User: The target is a DUF596 domain-containing protein from Gammaproteobacteria.

Target sequence: MHPAEFSFADRREIFFWALTRLLKEGRIKLAKHGKFLEGSVDEQVERFRQAFPKTEEEMEDGIWFFDESCPGGAVWVLEDGSLEWT

Starting binder: SSKKKRLKKILRKGLFLLFYLFGFPPVIVKALKDDEEVDDEEIEKIIEAIKKAAAIKAELLRDLIKKEGPDSPKGKKYQKALDAVEAIIKES

Modelled complex:
């Protein structure tokens, strides 16, 4: 649980910062319906920003990441180069 | 360390969900970096917190699937979430 003093907007920005970092470092890729998302890291994160709920209630404590409106899920790029789909 | 590797495996099962629930505490940030050491006690504390949260979430999701119906759009969303949460529990 986030500390009570972080706003929803703050938590959104922390998430996007982390997402951008992991994507740029090559630690994860984004995919939906078995296909990797196209575009640069910044373009993919922007799509995530546009889709990300405006209210905390719509997030359903993180269940939103499994909703069809979510642009993609994480695919982990392992140290040996193999992929772990989540 | 082996505990750092265990936390990384757990995070991989539900990365975005776990980021949202726990944010970016130092133990999680450090676990994701190859060149940083993480205190085993801190790792065990966050794994235990993840286990407890996942168990509660799994029960809630099962109730939601029953209420909405497993073939409904919401039920399918909740089932995907439950699959991830159960993988987290199994790994933890």
């Amino acid at each position: 649980m986030h500390p009570a003093e972080f706003s929803f907007a703050d938590r959104r920005e922390i998430f996007f910062w982390a997402l951008t970092r992991l994507l740029k470092e090559g630690r994860i890729k984004l995919a939906k319906h078995g296909k990797f998302l196209e575009g640069s890291v910044d373009e993919q994160v922007e799509r995530f920003r546009q889709a990300f709920p405006k209210t905390e209630e719509e997030m359903e404590d993180g269940i939103w990441f499994f909703d069809e409106s979510c642009p993609g899920g994480a695919v982990w790029v392992l140290e040996d180069g193999s992929l772990e789909w989540t | 360390s082996s505990k750092k590797k265990r936390l990384k495996k757990i995070l991989r099962k539900g990365l975005f969900l776990l980021f949202y629930l726990f944010g970016f505490p130092p133990v999680i940030v450090k676990a994701l970096k190859d060149d940083e050491e993480v205190d085993d006690e801190e790792i065990e504390k966050i794994i235990e917190a993840i286990k407890k949260a996942a168990a509660i979430k799994a029960e809630l999701l099962r109730d939601l699937i029953k209420k909405e119906g497993p073939d409904s759009p919401k039920g399918k969303k909740y089932q995907k979430a439950l699959d991830a949460v159960e993988a987290i529990i199994k790994e933890s």

All structures and outcomes here are computed, not measured, and may be mistaken.

The first candidate is p.Lys33Phe, in the binder's helix 3. Lys33 sits near the like-charged target Arg21. What happens?

Expert: The calculation favors it, and it becomes the reference. Phe33 packs against target Trp17, Ala18, Arg21 and Leu22, while binder Asp35 gains a salt bridge to Arg21. Trading charge repulsion for nonpolar contact probably helps.

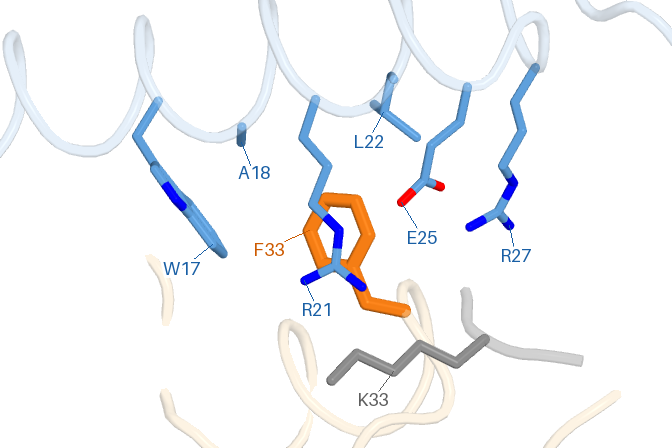
Close-up of p.Lys33Phe near target Trp17, Ala18, Arg21 and Leu22, with the old side chain gray, the new one orange and target residues blue. Dashes in these pictures mark polar contacts in a single prediction; the text goes by what most predictions agree on, which may be fewer bonds.

User: What about p.Asp35Glu, at the loop residue now paired with target Arg21?

Expert: The calculation is indifferent, so Asp35 stays. Glutamate forms the same salt bridge, suggesting that either acid can reach.

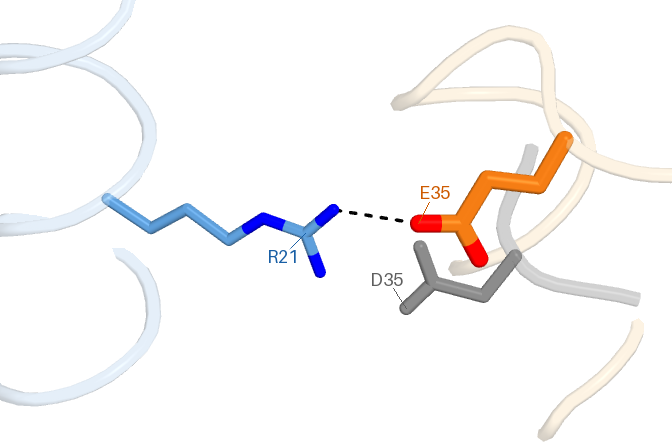
p.Asp35Glu beside target Arg21.

User: In another binder loop, Phe24 rests on target Ile14, Phe15 and Ala18. How does p.Phe24Tyr fare?

Expert: It comes out about even, leaving the reference unchanged. Tyr24 lies against target Arg11, Ile14 and Phe15 and hydrogen-bonds to Arg11's backbone, with no evident net gain.

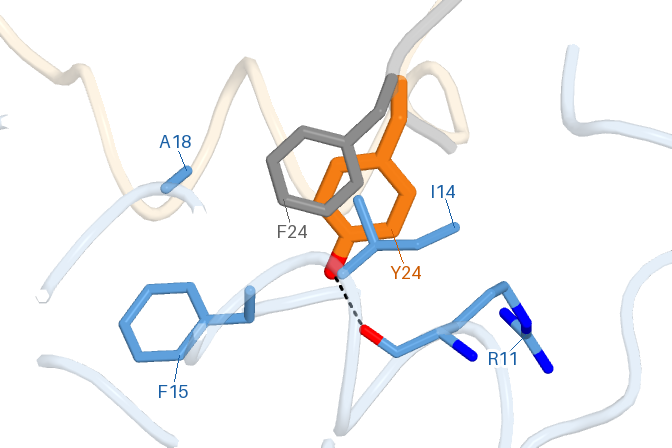
p.Phe24Tyr with target Arg11, Ile14, Phe15 and Ala18.

User: And p.Lys57Leu? This helix 4 lysine forms a salt bridge with target Asp61.

Expert: It is strongly disfavored. The prediction settles on no reliable arrangement of the complex, so there are no new contacts to interpret. Leucine cannot pair with an acid, but that may not be the cause.

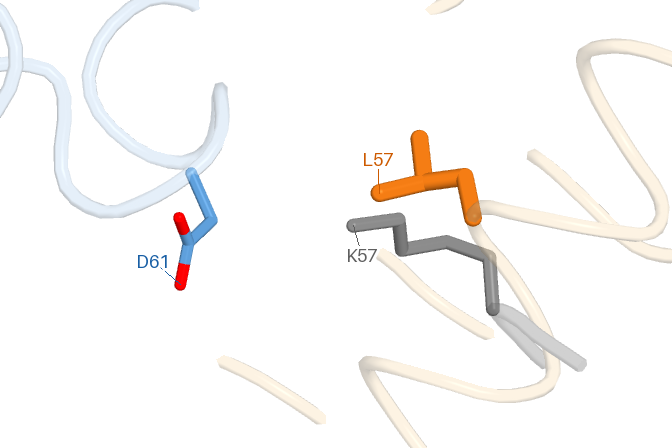
p.Lys57Leu and target Asp61.

User: What does p.Phe24Ser do to the loop that leans on target Ile14, Phe15 and Ala18?

Expert: This replacement is favored and joins the reference. Ser24 touches target Phe6, while binder Phe19 reaches target Ile14, Leu15 reaches target Ile28, and Tyr20 gains a backbone hydrogen bond with target Arg11. Removing the ring may let helix 2 settle better. Lys57's salt bridge disappears, so its loss alone hardly explains the previous result.

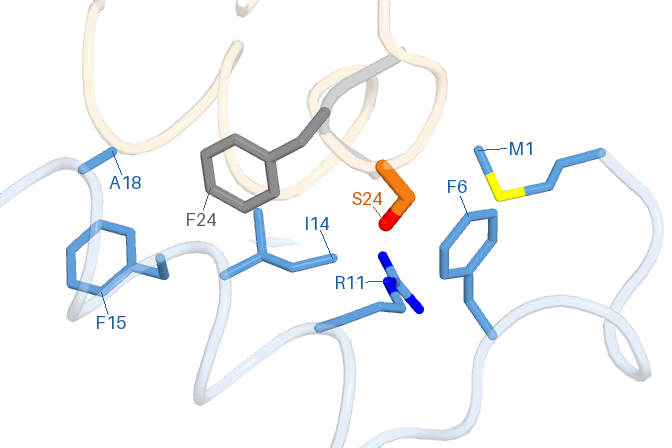
p.Phe24Ser with target Phe6, Ile14, Phe15 and Ala18.

User: Helix 3's Val29 contacts target Trp17. What comes of p.Val29Leu?

Expert: There is no appreciable change, and valine stays. Leu29 only grazes target Ile14 and Trp17, so its added length seems to offer little.

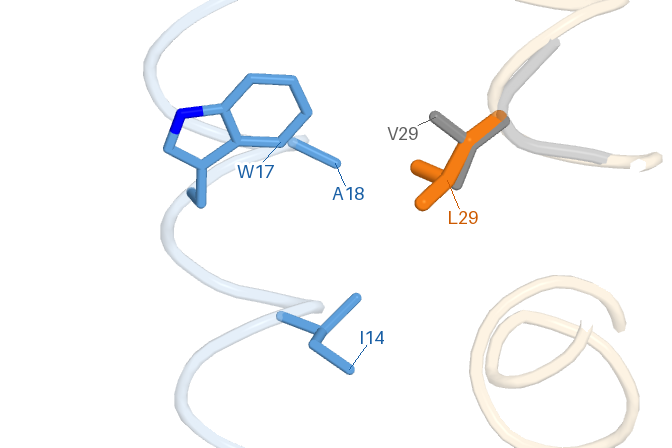
p.Val29Leu near target Ile14 and Trp17.

User: How about p.Ala84Phe, where helix 5 meets target Phe66?

Expert: The calculation disfavors it. Phe84 keeps that contact and adds target Thr86, but binder Arg12 stops packing against target Glu84. The ring may crowd the interface.

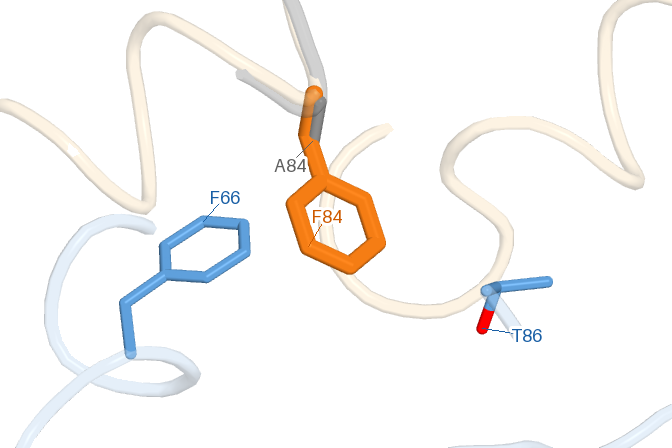
p.Ala84Phe with target Phe66 and Thr86.

User: Leu32, in helix 3, packs against target Leu22 and has a backbone hydrogen bond with target Arg27. What about p.Leu32Ser?

Expert: That is heavily disfavored. The hydrogen bond survives but the Leu22 contact does not, pointing to the nonpolar side chain as the important part.

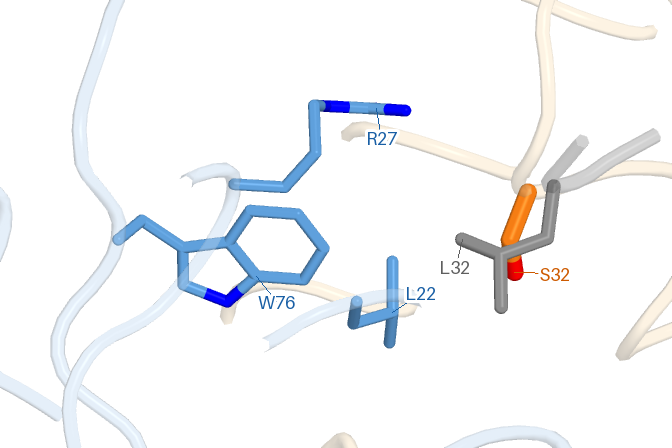
p.Leu32Ser with target Leu22, Arg27 and Trp76.

User: With Phe33 against target Trp17, Ala18, Arg21 and Leu22, how does p.Phe33Trp compare?

Expert: Tryptophan is disfavored, although it keeps those partners and adds a hydrogen bond to target Glu25. The contacts do not explain the drop; perhaps the larger ring fits less comfortably.

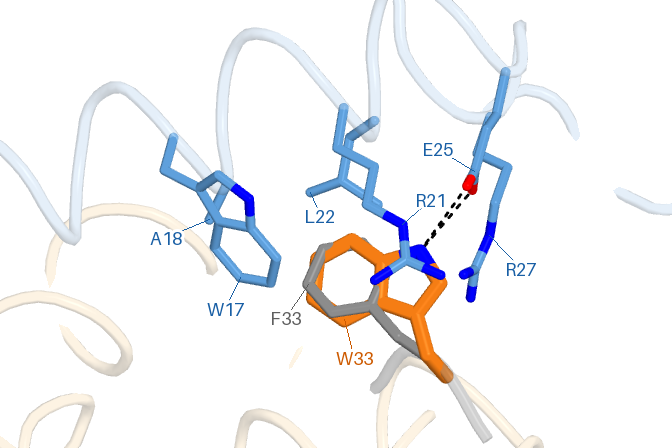
p.Phe33Trp among target Trp17, Ala18, Arg21, Leu22 and Glu25.

User: What about p.Ala84Trp, again at the alanine touching target Phe66?

Expert: The calculation strongly disfavors it. Trp84 contacts target Phe66 and Thr86 and hydrogen-bonds to Thr86's backbone. However, binder Arg12 loses its packing with target Glu84, Leu17 loses target Phe66, and Tyr20 loses its hydrogen bond to target Arg11. The bulk probably displaces other contacts.

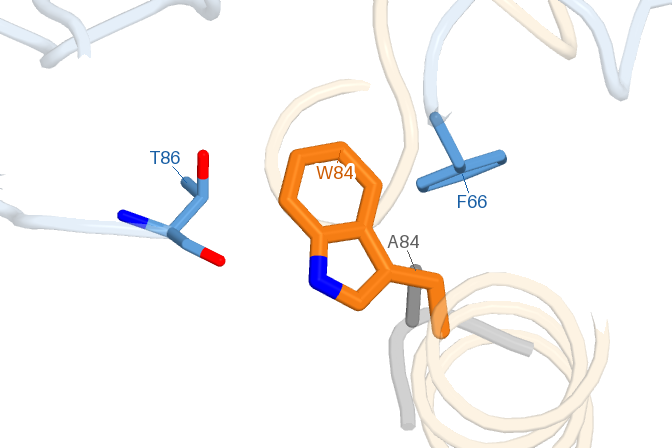
p.Ala84Trp with target Phe66 and Thr86.

User: The loop's Ser24 touches target Phe6. What does p.Ser24Pro bring?

Expert: It is neither favored nor disfavored, so serine remains. Pro24 contacts target Phe6, Arg11 and Ile14. Compact residues appear to suit this loop, polar or not.

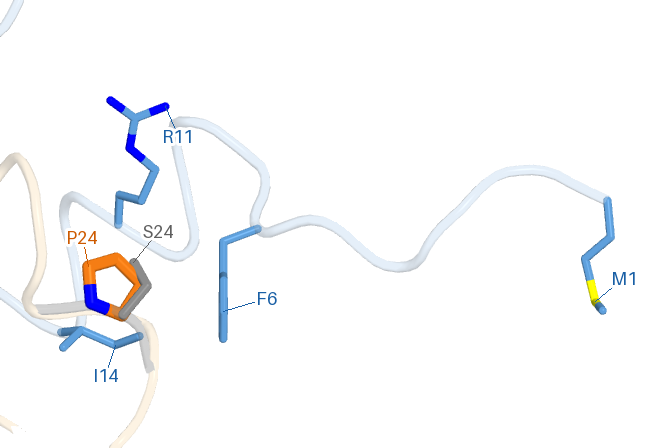
p.Ser24Pro with target Phe6, Arg11 and Ile14.

User: Phe16, in helix 2, sits among target Phe15, Leu19, Leu30, Phe48, Phe65, Gly73 and Ala74. How does p.Phe16His do?

Expert: It is disfavored by a wide margin. His16 touches only target Phe65 and Phe66, leaving most of that pocket behind. A smaller, polar ring is probably a poor match for such hydrophobic surroundings.

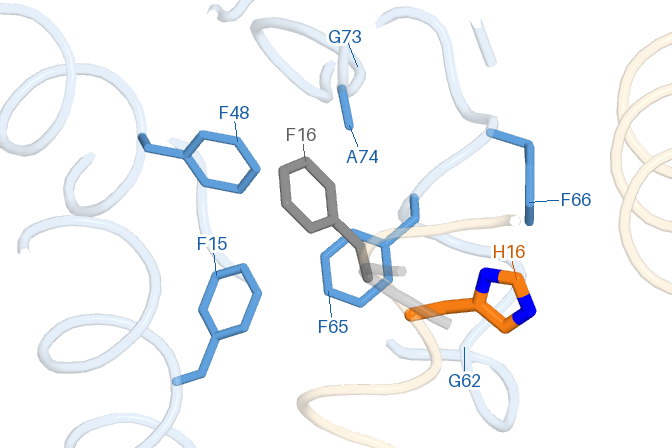
p.Phe16His with target Phe15, Phe48, Phe65 and Phe66.

User: And p.Phe33Tyr, on the ring facing target Trp17, Ala18, Arg21 and Leu22?

Expert: The calculation disfavors it. Tyr33 lies against target Arg21 and Glu25, hydrogen-bonding to the latter, but leaves the nonpolar partners, and binder Asp35 loses its salt bridge. As with tryptophan, bonding to Glu25 brings no net benefit.

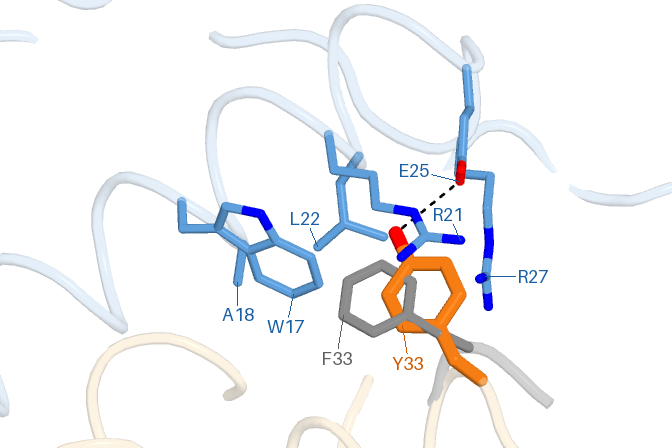
p.Phe33Tyr with target Trp17, Ala18, Arg21, Leu22 and Glu25.

User: Leu15, in helix 2, contacts target Ile28 and Trp76. What follows from p.Leu15Ser?

Expert: Serine is disfavored here. It hydrogen-bonds to Trp76 but gives up the packing, which seems a poor exchange on this hydrophobic surface.

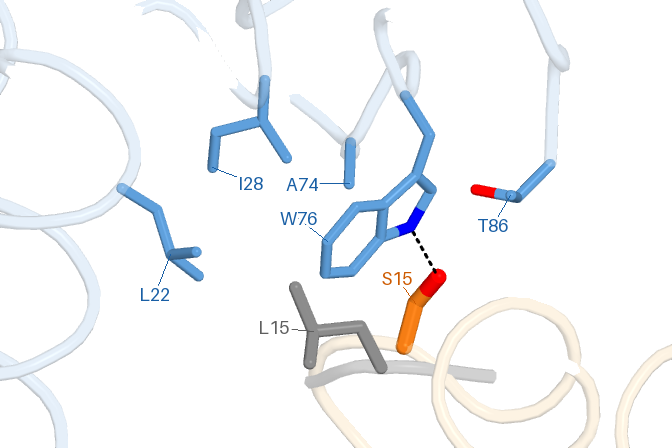
p.Leu15Ser with target Ile28 and Trp76.

User: Consider p.Arg12Asn + p.Tyr20Val. Helix 1's Arg12 lies against target Trp76, Leu78 and Glu84, forming a salt bridge with Glu84. Helix 2's Tyr20 touches target Phe8, Arg11, Met59, Asp61, Gly62 and Phe65.

Expert: The pair is strongly disfavored. Asn12 retains only Trp76, and Val20 loses Phe8 and Arg11, including the backbone hydrogen bond. Both shorter side chains give up contacts, so the cost cannot be assigned to either alone.

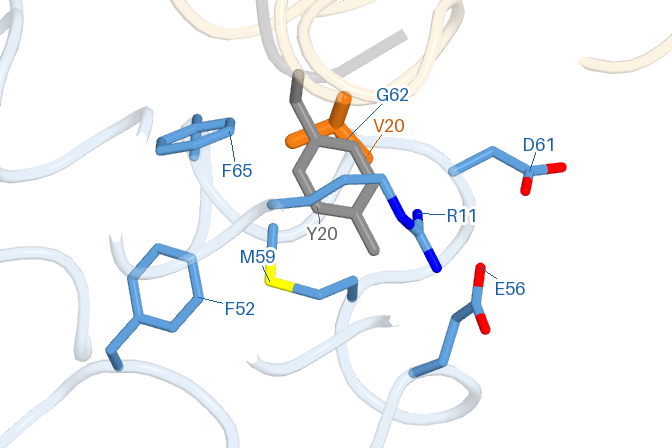
The p.Tyr20Val replacement with target Arg11, Met59, Asp61, Gly62 and Phe65.

User: What of p.Ala84Tyr, at the binder's contact with target Phe66?

Expert: This is disfavored too. Tyr84 touches Phe66, but binder Leu17 no longer does. Every aromatic tried here does worse than alanine, suggesting limited room.

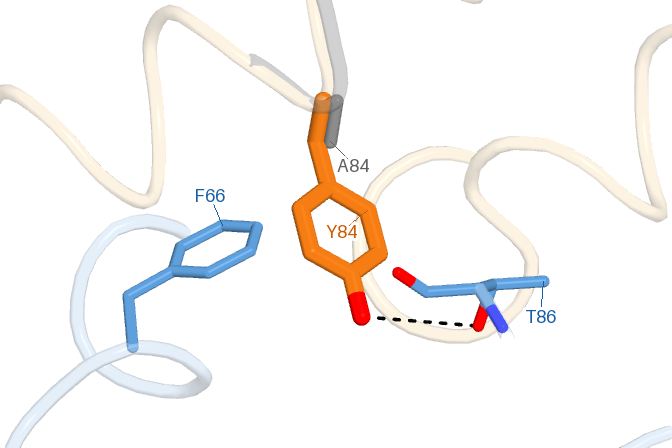
p.Ala84Tyr with target Phe66 and Thr86.

User: How does p.Leu15Trp fare, where leucine meets target Ile28 and Trp76?

Expert: The calculation heavily disfavors it. Trp15 contacts target Phe15, Ala18, Leu19, Leu22 and Trp76, but binder Phe16 loses target Leu30 and binder Phe19 loses target Ala18. The big ring may intrude on its neighbors' space.

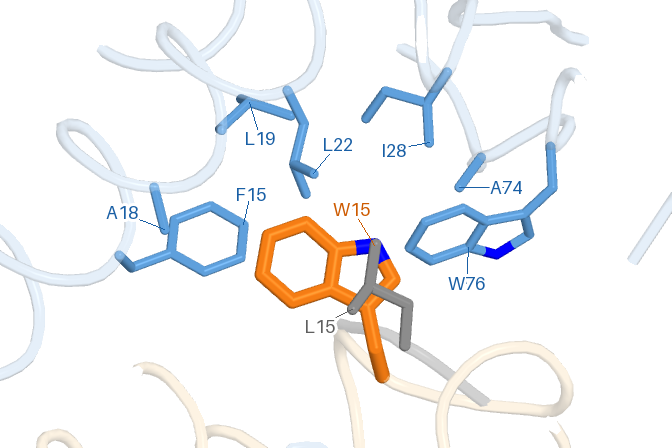
p.Leu15Trp with target Phe15, Ala18, Leu19, Leu22, Ile28 and Trp76.

User: Take p.Phe16Val + p.Ala81Tyr. Phe16 fills the pocket around target Phe15, Leu30 and Phe48, while helix 5's Ala81 touches target Phe66.

Expert: Together they are strongly disfavored, and the binder shifts position. Val16 reaches only target Gly62, Phe65 and Phe66. Tyr81 contacts target Gly62, Ile63 and Phe66 and hydrogen-bonds to target Asp61's backbone. An emptied pocket would fit the histidine result, but the added bulk at 81 could also contribute.

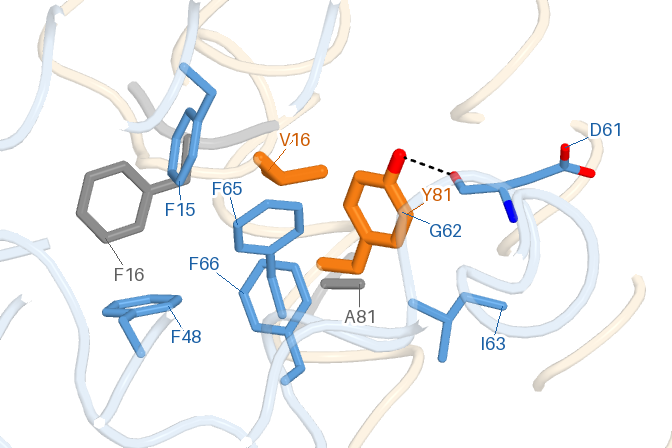
p.Phe16Val + p.Ala81Tyr with target Phe15, Phe48, Asp61, Ile63, Phe65 and Phe66.

User: And p.Phe19Leu + p.Pro25Ser? Helix 2's Phe19 packs against target Ile14, Phe15 and Ala18, while Pro25, in the following loop, has no consistent target partner.

Expert: The calculation favors the pair, which becomes the reference. Leu19 keeps Phe15 and Ala18, and Ser25 has no lasting contact either. Binder Tyr20 gains target Phe52 and Lys57 hydrogen-bonds to target Asp61's backbone, though Leu17 loses target Phe66. A slimmer side chain or a more flexible loop might improve the fit, but their effects cannot be separated.

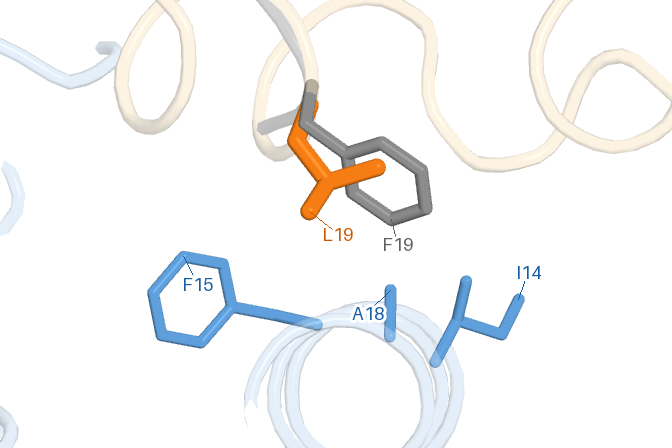
The p.Phe19Leu replacement with target Ile14, Phe15 and Ala18.

User: Which design is best overall?

Expert: The one carrying p.Phe19Leu + p.Phe24Ser + p.Pro25Ser + p.Lys33Phe. It is strongly favored over the start, and its interface is predicted with confidence.

Final binder: SSKKKRLKKILRKGLFLLLYLFGSSPVIVKALFDDEEVDDEEIEKIIEAIKKAAAIKAELLRDLIKKEGPDSPKGKKYQKALDAVEAIIKES

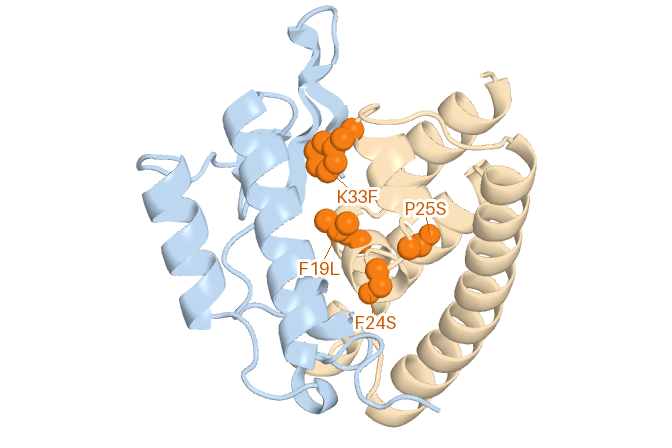
The final complex, with the target pale blue, the binder pale orange and side chains that differ from the start as orange spheres.

User: What does this target want from a binder?

Expert: The predictions favor well-fitted nonpolar side chains: phenylalanine at binder position 16 in the pocket around target Phe15, Leu30 and Phe48, leucine at 15 against target Ile28 and Trp76, leucine at 32 against target Leu22, and phenylalanine at 33 against target Trp17 and Ala18. They also favor a compact residue at 24, alanine at 84, and Leu19 together with Ser25.

Around that core, either acid at 35 pairs with target Arg21. Binder Arg12 and Tyr20 look worth keeping, though they are only tested together, as does Lys57, for unclear reasons.

The predictions argue against polar replacements at 15, 16 and 32, lysine or larger rings at 33, tryptophan at 15, and aromatics at 84. Extra bulk or a new hydrogen bond does not appear to make up for disturbed packing.